# Designing a minibinder for a cytidyltransferase-like domain

The surface we are covering is built around the edge of a β-sheet. It offers exposed backbone for hydrogen bonds and a patch of hydrophobic side chains, bordered by loops and helices carrying positive charges. It belongs to a cytidyltransferase-like domain-containing protein from a marine sediment metagenome.

Here is the target: MPKFPVIVMVSGHFDPLHDGHLSYLKQAIAHGDAILCVVSSDAQLMMKKGNVNIPQRGRSNIVRLILEGMRVLNVVVVNQWDKETTLVAEALRVLKPAVFFRGGDKTIEDMPPEERQVCDELGIEIRHAVLEHDRHGARMVV

And here is our 68-residue starting binder: SPTYKQRIQRVIDRRSPETAKKVRDILADGKNVPRRIVQLVLDAKRKGNPDGATAEEILNIPEDDDDQ

A model of the two together, with the target as the first chain:
């Protein structure tokens, strides 16, 4: 076994929770040995969506249970490092994962420059989930 | 009100002396603290050590802002 696990960072609001989140987390498993999930703070969620349905502690606890159910080694943390922003650049800087695994609704072209710069500086590999479609081609939103 | 370091100390003092020492050593060094605590959590969980949950709790203690 390697000396320590290859850490894959995932991130999101996880509010409301939906099948796209499960697809995203499940895909992340293939990219390393452990999942480090950064859950948006309530402040970040309010800034992005204007509403908090499940407070951050609840959202992190639910995600942790999901990952435990998937039998993947995991750490779940609320983002305390990115203040007054919806980004995860400071979380990337302090947590230093091997892989930053972004949702399938995202592209490298829409990556915030601050996050890209941190990944480039620290050698964090950037990968993206694939949006899953039902068998009729409809896109599932993550 | 207690400082960030004092809040961490209270959490780890309730647990294993070995885990408490590892956390204190990480804090004293001051380099890469969140990353190194993540590694400590993962190492503990991989070995079935219940102290993993304690170390994970530490990651959620605000470093500079005590809003409680």
């Amino acid at each position: 076994m390697p000396k320590f696990p290859v850490i894959v960072m995932v991130s999101g609001h996880f509010d409301p929770l939906h099948d796209g989140h499960l697809s995203y987390l499940k895909q992340a498993i293939a990219h390393g040995d452990a999942i480090l999930c950064v859950v948006s703070s309530d402040a970040q969620l309010m800034m992005k969506k204007g509403n908090v349905n499940i407070p951050q502690r609840g959202r992190s606890n639910i995600v942790r249970l999901i990952l435990e159910g998937m039998r993947v080694l995991n750490v779940v943390v609320v983002n305390q490092w990115d203040k007054e922003t919806t980004l995860v650049a400071e979380a990337l800087r302090v947590l230093k994962p091997a892989v930053f695994f972004r949702g399938g609704d995202k592209t490298i072209e829409d990556m915030p420059p601050e996050e890209r710069q941190v990944c480039d500086e620290l050698g964090i590999e950037i990968r993206h989930a694939v949006l899953e479609h039902d068998r009729h081609g409809a896109r599932m939103v993550v | 009100s207690p400082t960030y370091k004092q809040r961490i100390q209270r959490v780890i003092d309730r647990r294993s002396p070995e885990t408490a020492k590892k956390v204190r050593d990480i804090l004293a060094d001051g380099k890469n603290v969140p990353r190194r605590i993540v590694q400590l959590v993962l190492d503990a969980k991989r070995k079935g050590n219940p102290d993993g949950a304690t170390a994970e709790e530490i990651l959620n203690i605000p470093e500079d802002d005590d809003d409680q």

The binder lays its third helix across target I7, L73 and V75, while its fourth helix and the following loop run along target V76 to Q80. Swaps always refer to the binder, and each variant is compared with the working design, the best so far. Every structure and verdict you will see comes from a prediction model, with nothing measured at the bench.

## 1. N32Q/P34F/K45N

Binder N32 hydrogen-bonds to target K96, P34 rests against target W81 and V94, and K45 bonds to the backbone of target N74. By the model, this variant is far less likely to bind. It finds no reliable placement, so we have no new contacts to read. Phenylalanine may be too bulky at 34, but any of the swaps could be responsible.

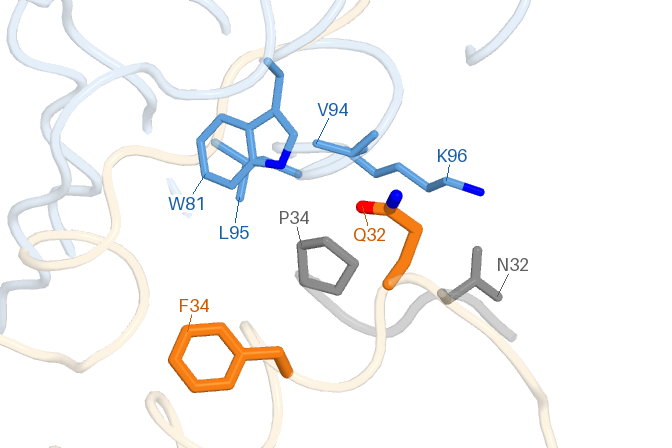
P34F and N32Q, overlaid on the earlier pose near target W81, V94 and K96, with old side chains gray, new ones orange and target residues blue. The close-ups each come from a single predicted structure, whose polar contacts are dashed; the text counts only contacts that most of the models share.

## 2. Q39I/K45Y/E63Q

Binder Q39 touches target F4, K45 lies near target R64, and E63 makes a backbone hydrogen bond to target Q80. The predicted chance of binding falls sharply. The binder docks differently: I39 meets target L73, Y45 reaches target I7, L36, L95 and K96, and Q63 loses steady contact. The added hydrophobic groups may favor a competing arrangement.

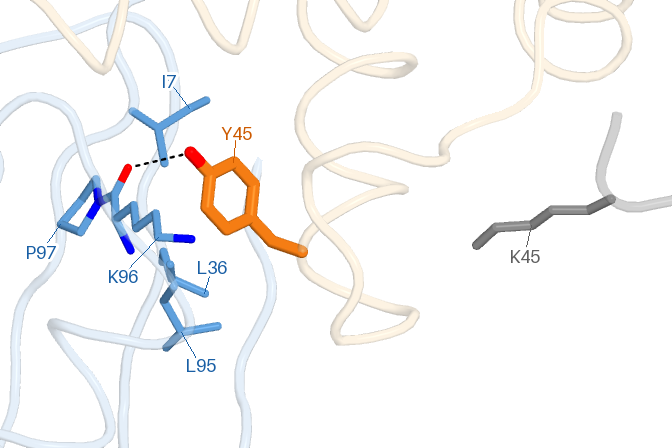
K45Y near target I7, L36, L95 and K96, with the old binder overlaid on the variant's pose.

## 3. R35P/L42E/N60T

Binder R35 leans on target L95, L42 nestles among target I7, A34, L73, N74 and V75, and N60 bonds to the backbone of target V78. Binding becomes far less likely in the model, and no dependable pose emerges. Plausibly, glutamate resists burial in that hydrophobic patch, or proline disturbs the helix.

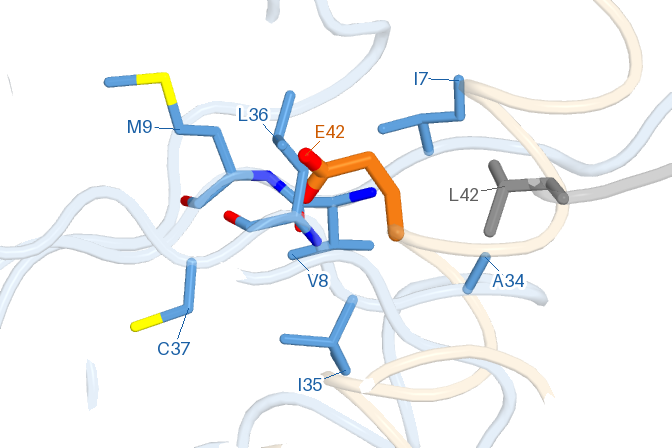
L42E, overlaid on the earlier pose near target I7, A34 and L36.

## 4. P34D/E56Q/E63K/D65P

Binder P34 sits against target W81, E56 forms a salt bridge with target R64, E63 holds target Q80, and D65 has no regular partner. The model finds this variant about as likely to bind, so we keep the starting design.

Q56 gives up the salt bridge but retains its bond to the backbone of target V76. D34 hydrogen-bonds to target W81, K63 still holds Q80, and binder D67 pairs with target K83. Either the lost bridge is dispensable or the gains offset it.

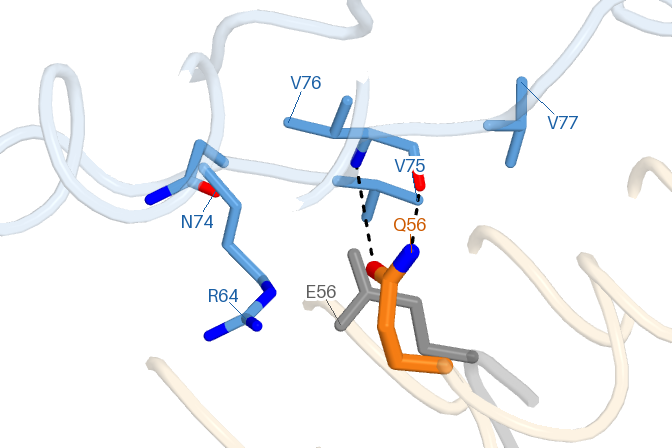
E56Q beside target R64, V75 and V76.

## 5. L42F/K45Y/E63L/D65F

Binder L42 fills the hydrophobic patch, K45 and E63 bond to target N74 and Q80, and D65 is free. This combination is predicted to be much less likely to bind. The model cannot place it with confidence. Crowding by rings at both 42 and 45 is one possible cause.

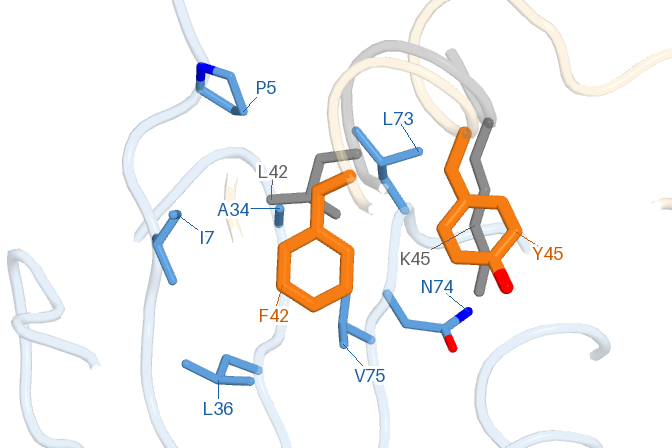
L42F and K45Y, overlaid on the earlier pose near target I7, L73, N74 and V75.

## 6. N32D/P34N/R35H/I37L

Binder N32, P34 and R35 face target K96, W81 and L95 respectively, while I37 has no steady contact. This variant is more likely to bind, by the model, and becomes our working design.

D32 now forms a salt bridge with target K96, and N34 keeps proline's contacts. H35 bonds to the backbones of target V94 and L95 and lies against K96, while L37 stays clear. Adding a negative charge and removing a positive one near a lysine makes sense, though we cannot divide the credit.

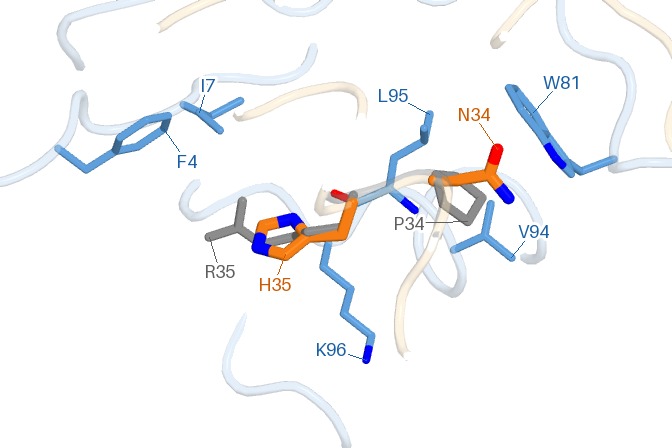
R35H and P34N near target W81, V94, L95 and K96.

## 7. E63Q

Binder E63 holds target Q80 through a backbone hydrogen bond. With glutamine there, the predicted likelihood of binding is essentially unchanged, and we keep E63. Q63 preserves the bond, packs against Q80 and adds a hydrogen bond to target W81. An extra contact need not bring a benefit.

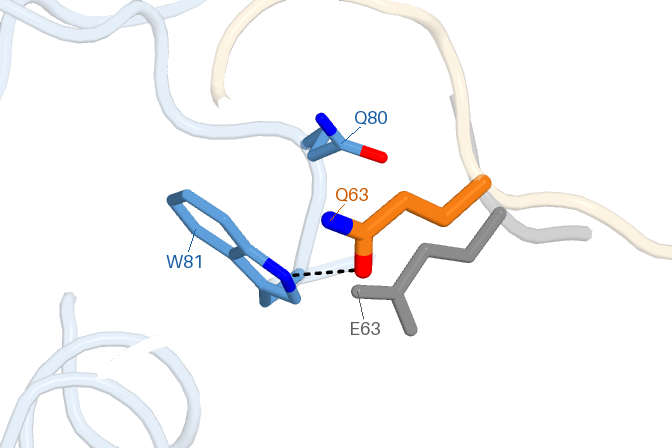
E63Q beside target Q80 and W81.

## 8. L42Y/K45I/E56V

Binder L42 occupies the patch, while K45 and E56 bond to the backbones of target N74 and V76. The model judges the variant less likely to bind. Y42 keeps leucine's contacts and adds hydrogen bonds to target I35 and L36. However, I45 only packs against target L73, and V56 merely grazes V75 and V76. Losing the bonds along the strand and the R64 salt bridge may outweigh anything tyrosine adds.

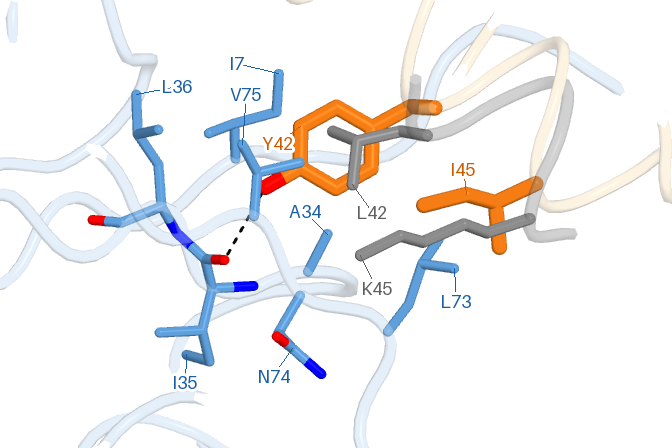
L42Y and K45I near target I7, I35, L36, L73 and N74.

## 9. V38I/Q39M/V41K/E63S

Binder V38 only brushes the hydrophobic patch, Q39 and V41 touch target F4 and V75, and E63 holds target Q80. Predicted binding becomes less likely. I38 packs against target L36 and L95, M39 adds target P5, K41 bonds to target N74, and S63 retains Q80. Meanwhile, binder H35 and K45 lose their bonds to target V94 and N74. The larger side chains may nudge the helix out of position.

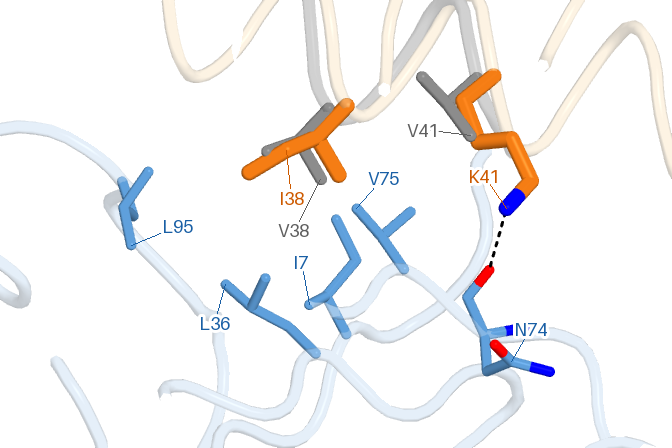
V38I and V41K near target L36, N74, V75 and L95.

## 10. D32K/L42F/E56D/E63G

Binder D32 and E56 pair with target K96 and R64, L42 sits in the patch, and E63 holds target Q80. By the model, the variant is far less likely to bind. F42 still occupies the patch and G63 keeps its backbone bond, but both salt bridges disappear. K32 puts like charges together, and the shorter D56 scarcely reaches the target, which together could explain the drop.

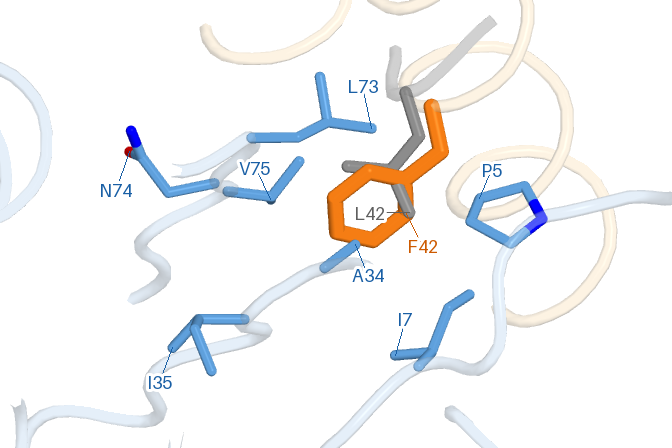
L42F among target I7, A34, L73 and V75.

## 11. H35S/D43E/L59R

Binder H35 grips target V94 to K96, D43 has no steady partner, and L59 packs against target V77 while bonding to Q80. The modelled chance of binding drops steeply. The pose shifts, although S35 keeps the V94 bond and E43 remains free. R59 and binder N60 no longer pack against V77, and E63 releases Q80. Arginine may be a poor match for this hydrophobic spot.

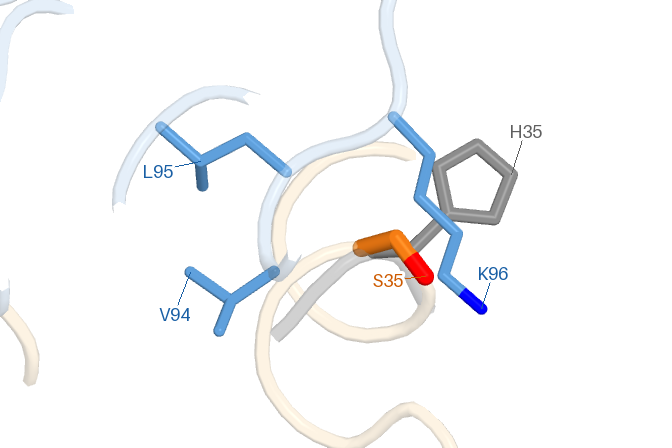
H35S beside target V94, L95 and K96.

## 12. D32S

Binder D32 makes the salt bridge to target K96. Serine leaves the design about equally likely to bind in the model, and D32 stays. S32 hydrogen-bonds to the same lysine, suggesting that a neutral polar partner is enough.

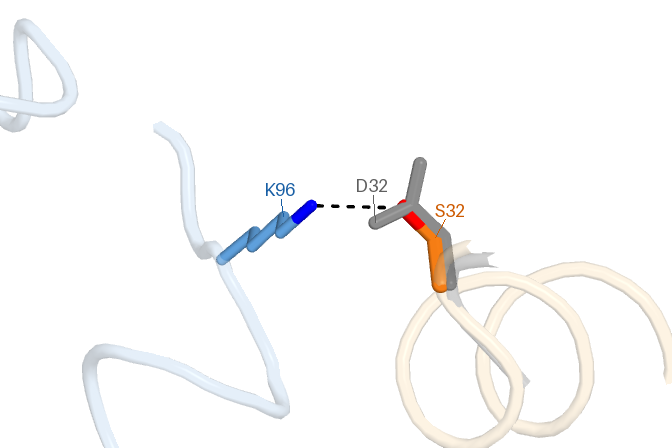
D32S beside target K96.

## 13. L59Y

Binder L59 lies against target V77, with a backbone bond to Q80. The model rates the tyrosine variant less likely to bind. Y59 keeps both contacts and reaches target W81, but its neighbors pay: binder E56 and N60 lose their packing on target R64 and V77, and E63 loses its Q80 bond. As with arginine, a larger side chain seems to unsettle this stretch.

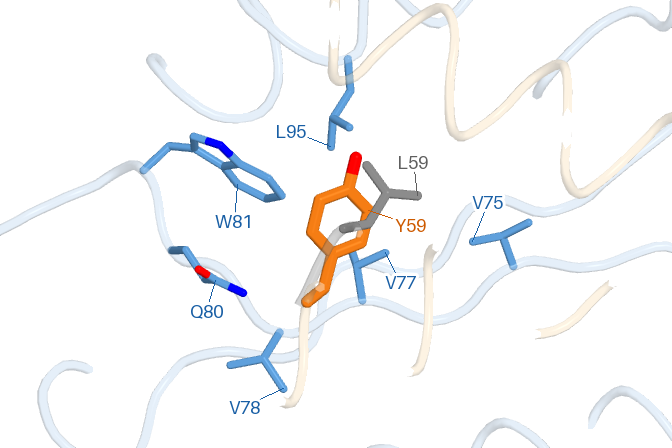
L59Y near target V77, Q80 and W81.

## 14. A44L

Binder A44 lies in the third helix, with no steady target contact. With leucine, the design is predicted to be more likely to bind, and we carry it forward. L44 has no regular target partner either, although binder E63 gains a hydrogen bond to target W81. The contacts do not really explain the gain; leucine may steady the binder's own fold.

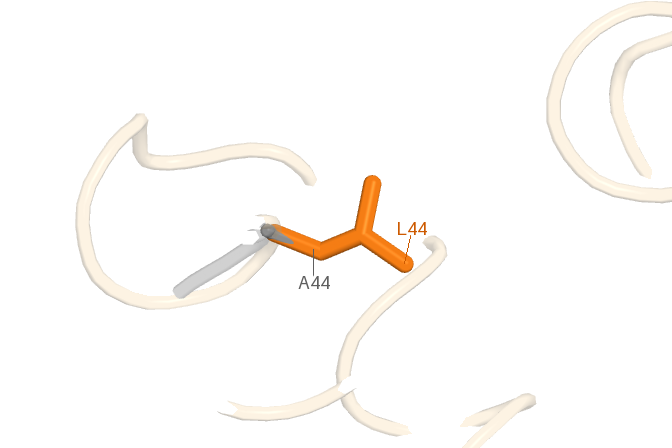
A44L, with no target residue close enough to be drawn.

## 15. H35R/V41I/L42A/I61L

Binder H35 bonds to target V94 and L95, V41 touches target V75, L42 fills the patch, and I61 holds target Q80. This variant is less likely to bind, according to the model. I41 and L61 keep the old contacts, while R35 loses the L95 bond. A42 touches only target P5, and binder V38 settles against the patch. Alanine probably leaves a gap that valine cannot fully cover.

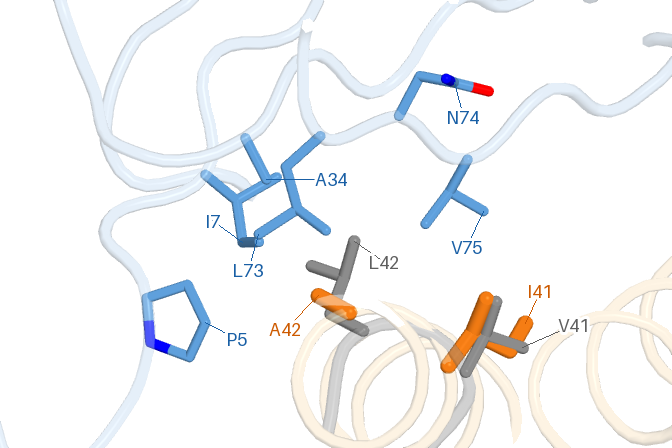
L42A and V41I near target P5, I7, L73 and V75.

## 16. R15M/Q39V/E63Q

Binder R15 has no steady contact, Q39 touches target F4, and E63 bonds to target Q80 and W81. Binding becomes more likely in the model, and we adopt all three swaps. M15 stays off the interface, V39 packs against F4, and Q63 keeps only the Q80 bond. Valine may suit the phenylalanine better. E63Q alone made no difference earlier, which points toward the other swaps without settling the cause.

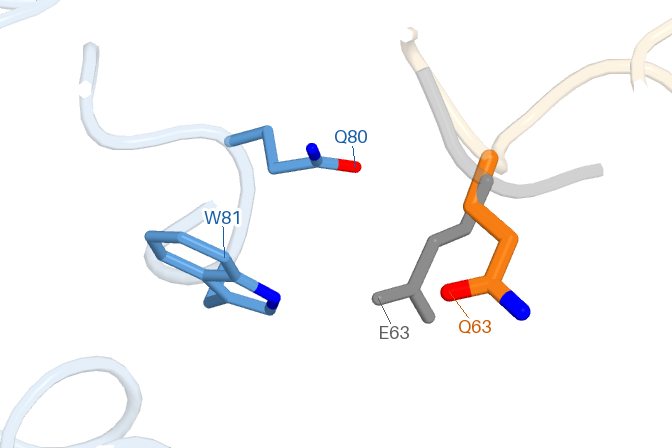
E63Q beside target Q80 and W81.

## What this target wants

Our best design carries R15M/N32D/P34N/R35H/I37L/Q39V/A44L/E63Q and is predicted, with a confident interface, to be far more likely to bind than the start.

Its sequence is: SPTYKQRIQRVIDRMSPETAKKVRDILADGKDVNHRLVVLVLDLKRKGNPDGATAEEILNIPQDDDDQ

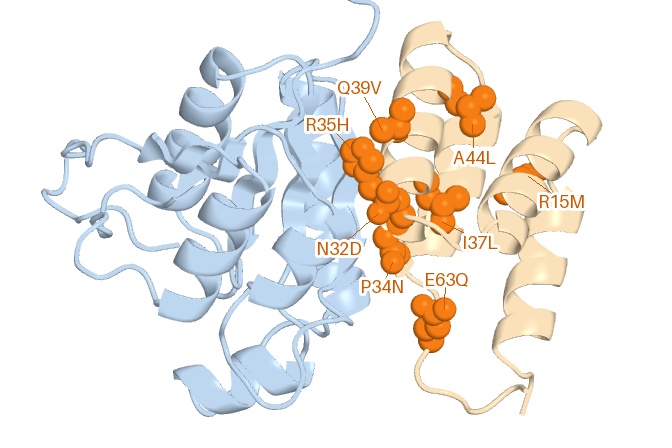
The whole final complex, with the target pale blue, the binder pale orange and side chains that differ from the start as orange spheres.

The predictions favor leucine at binder position 42, against target I7, A34, L73 and V75, flanked by valines at 39 and 41. Every variant replacing L42 loses ground, though always alongside other swaps. They also favor leucine at 59, against target V77, and at 44, away from the interface.

Around that core, they favor polar side chains that can reach the target's exposed backbone: K45 for target N74, E56 for V76, and N60 for V76 and V78. Near target K96, aspartate or serine serves at 32, with histidine at 35. Position 63 tolerates glutamate or glutamine, probably because it holds target Q80 through the backbone.

The predictions argue against extra bulk at 59 and, less directly, against charge at 42, lysine at 32 and shorter side chains at 56. Above all, they disfavor gaining contacts at the expense of the hydrogen bonds along the target's backbone.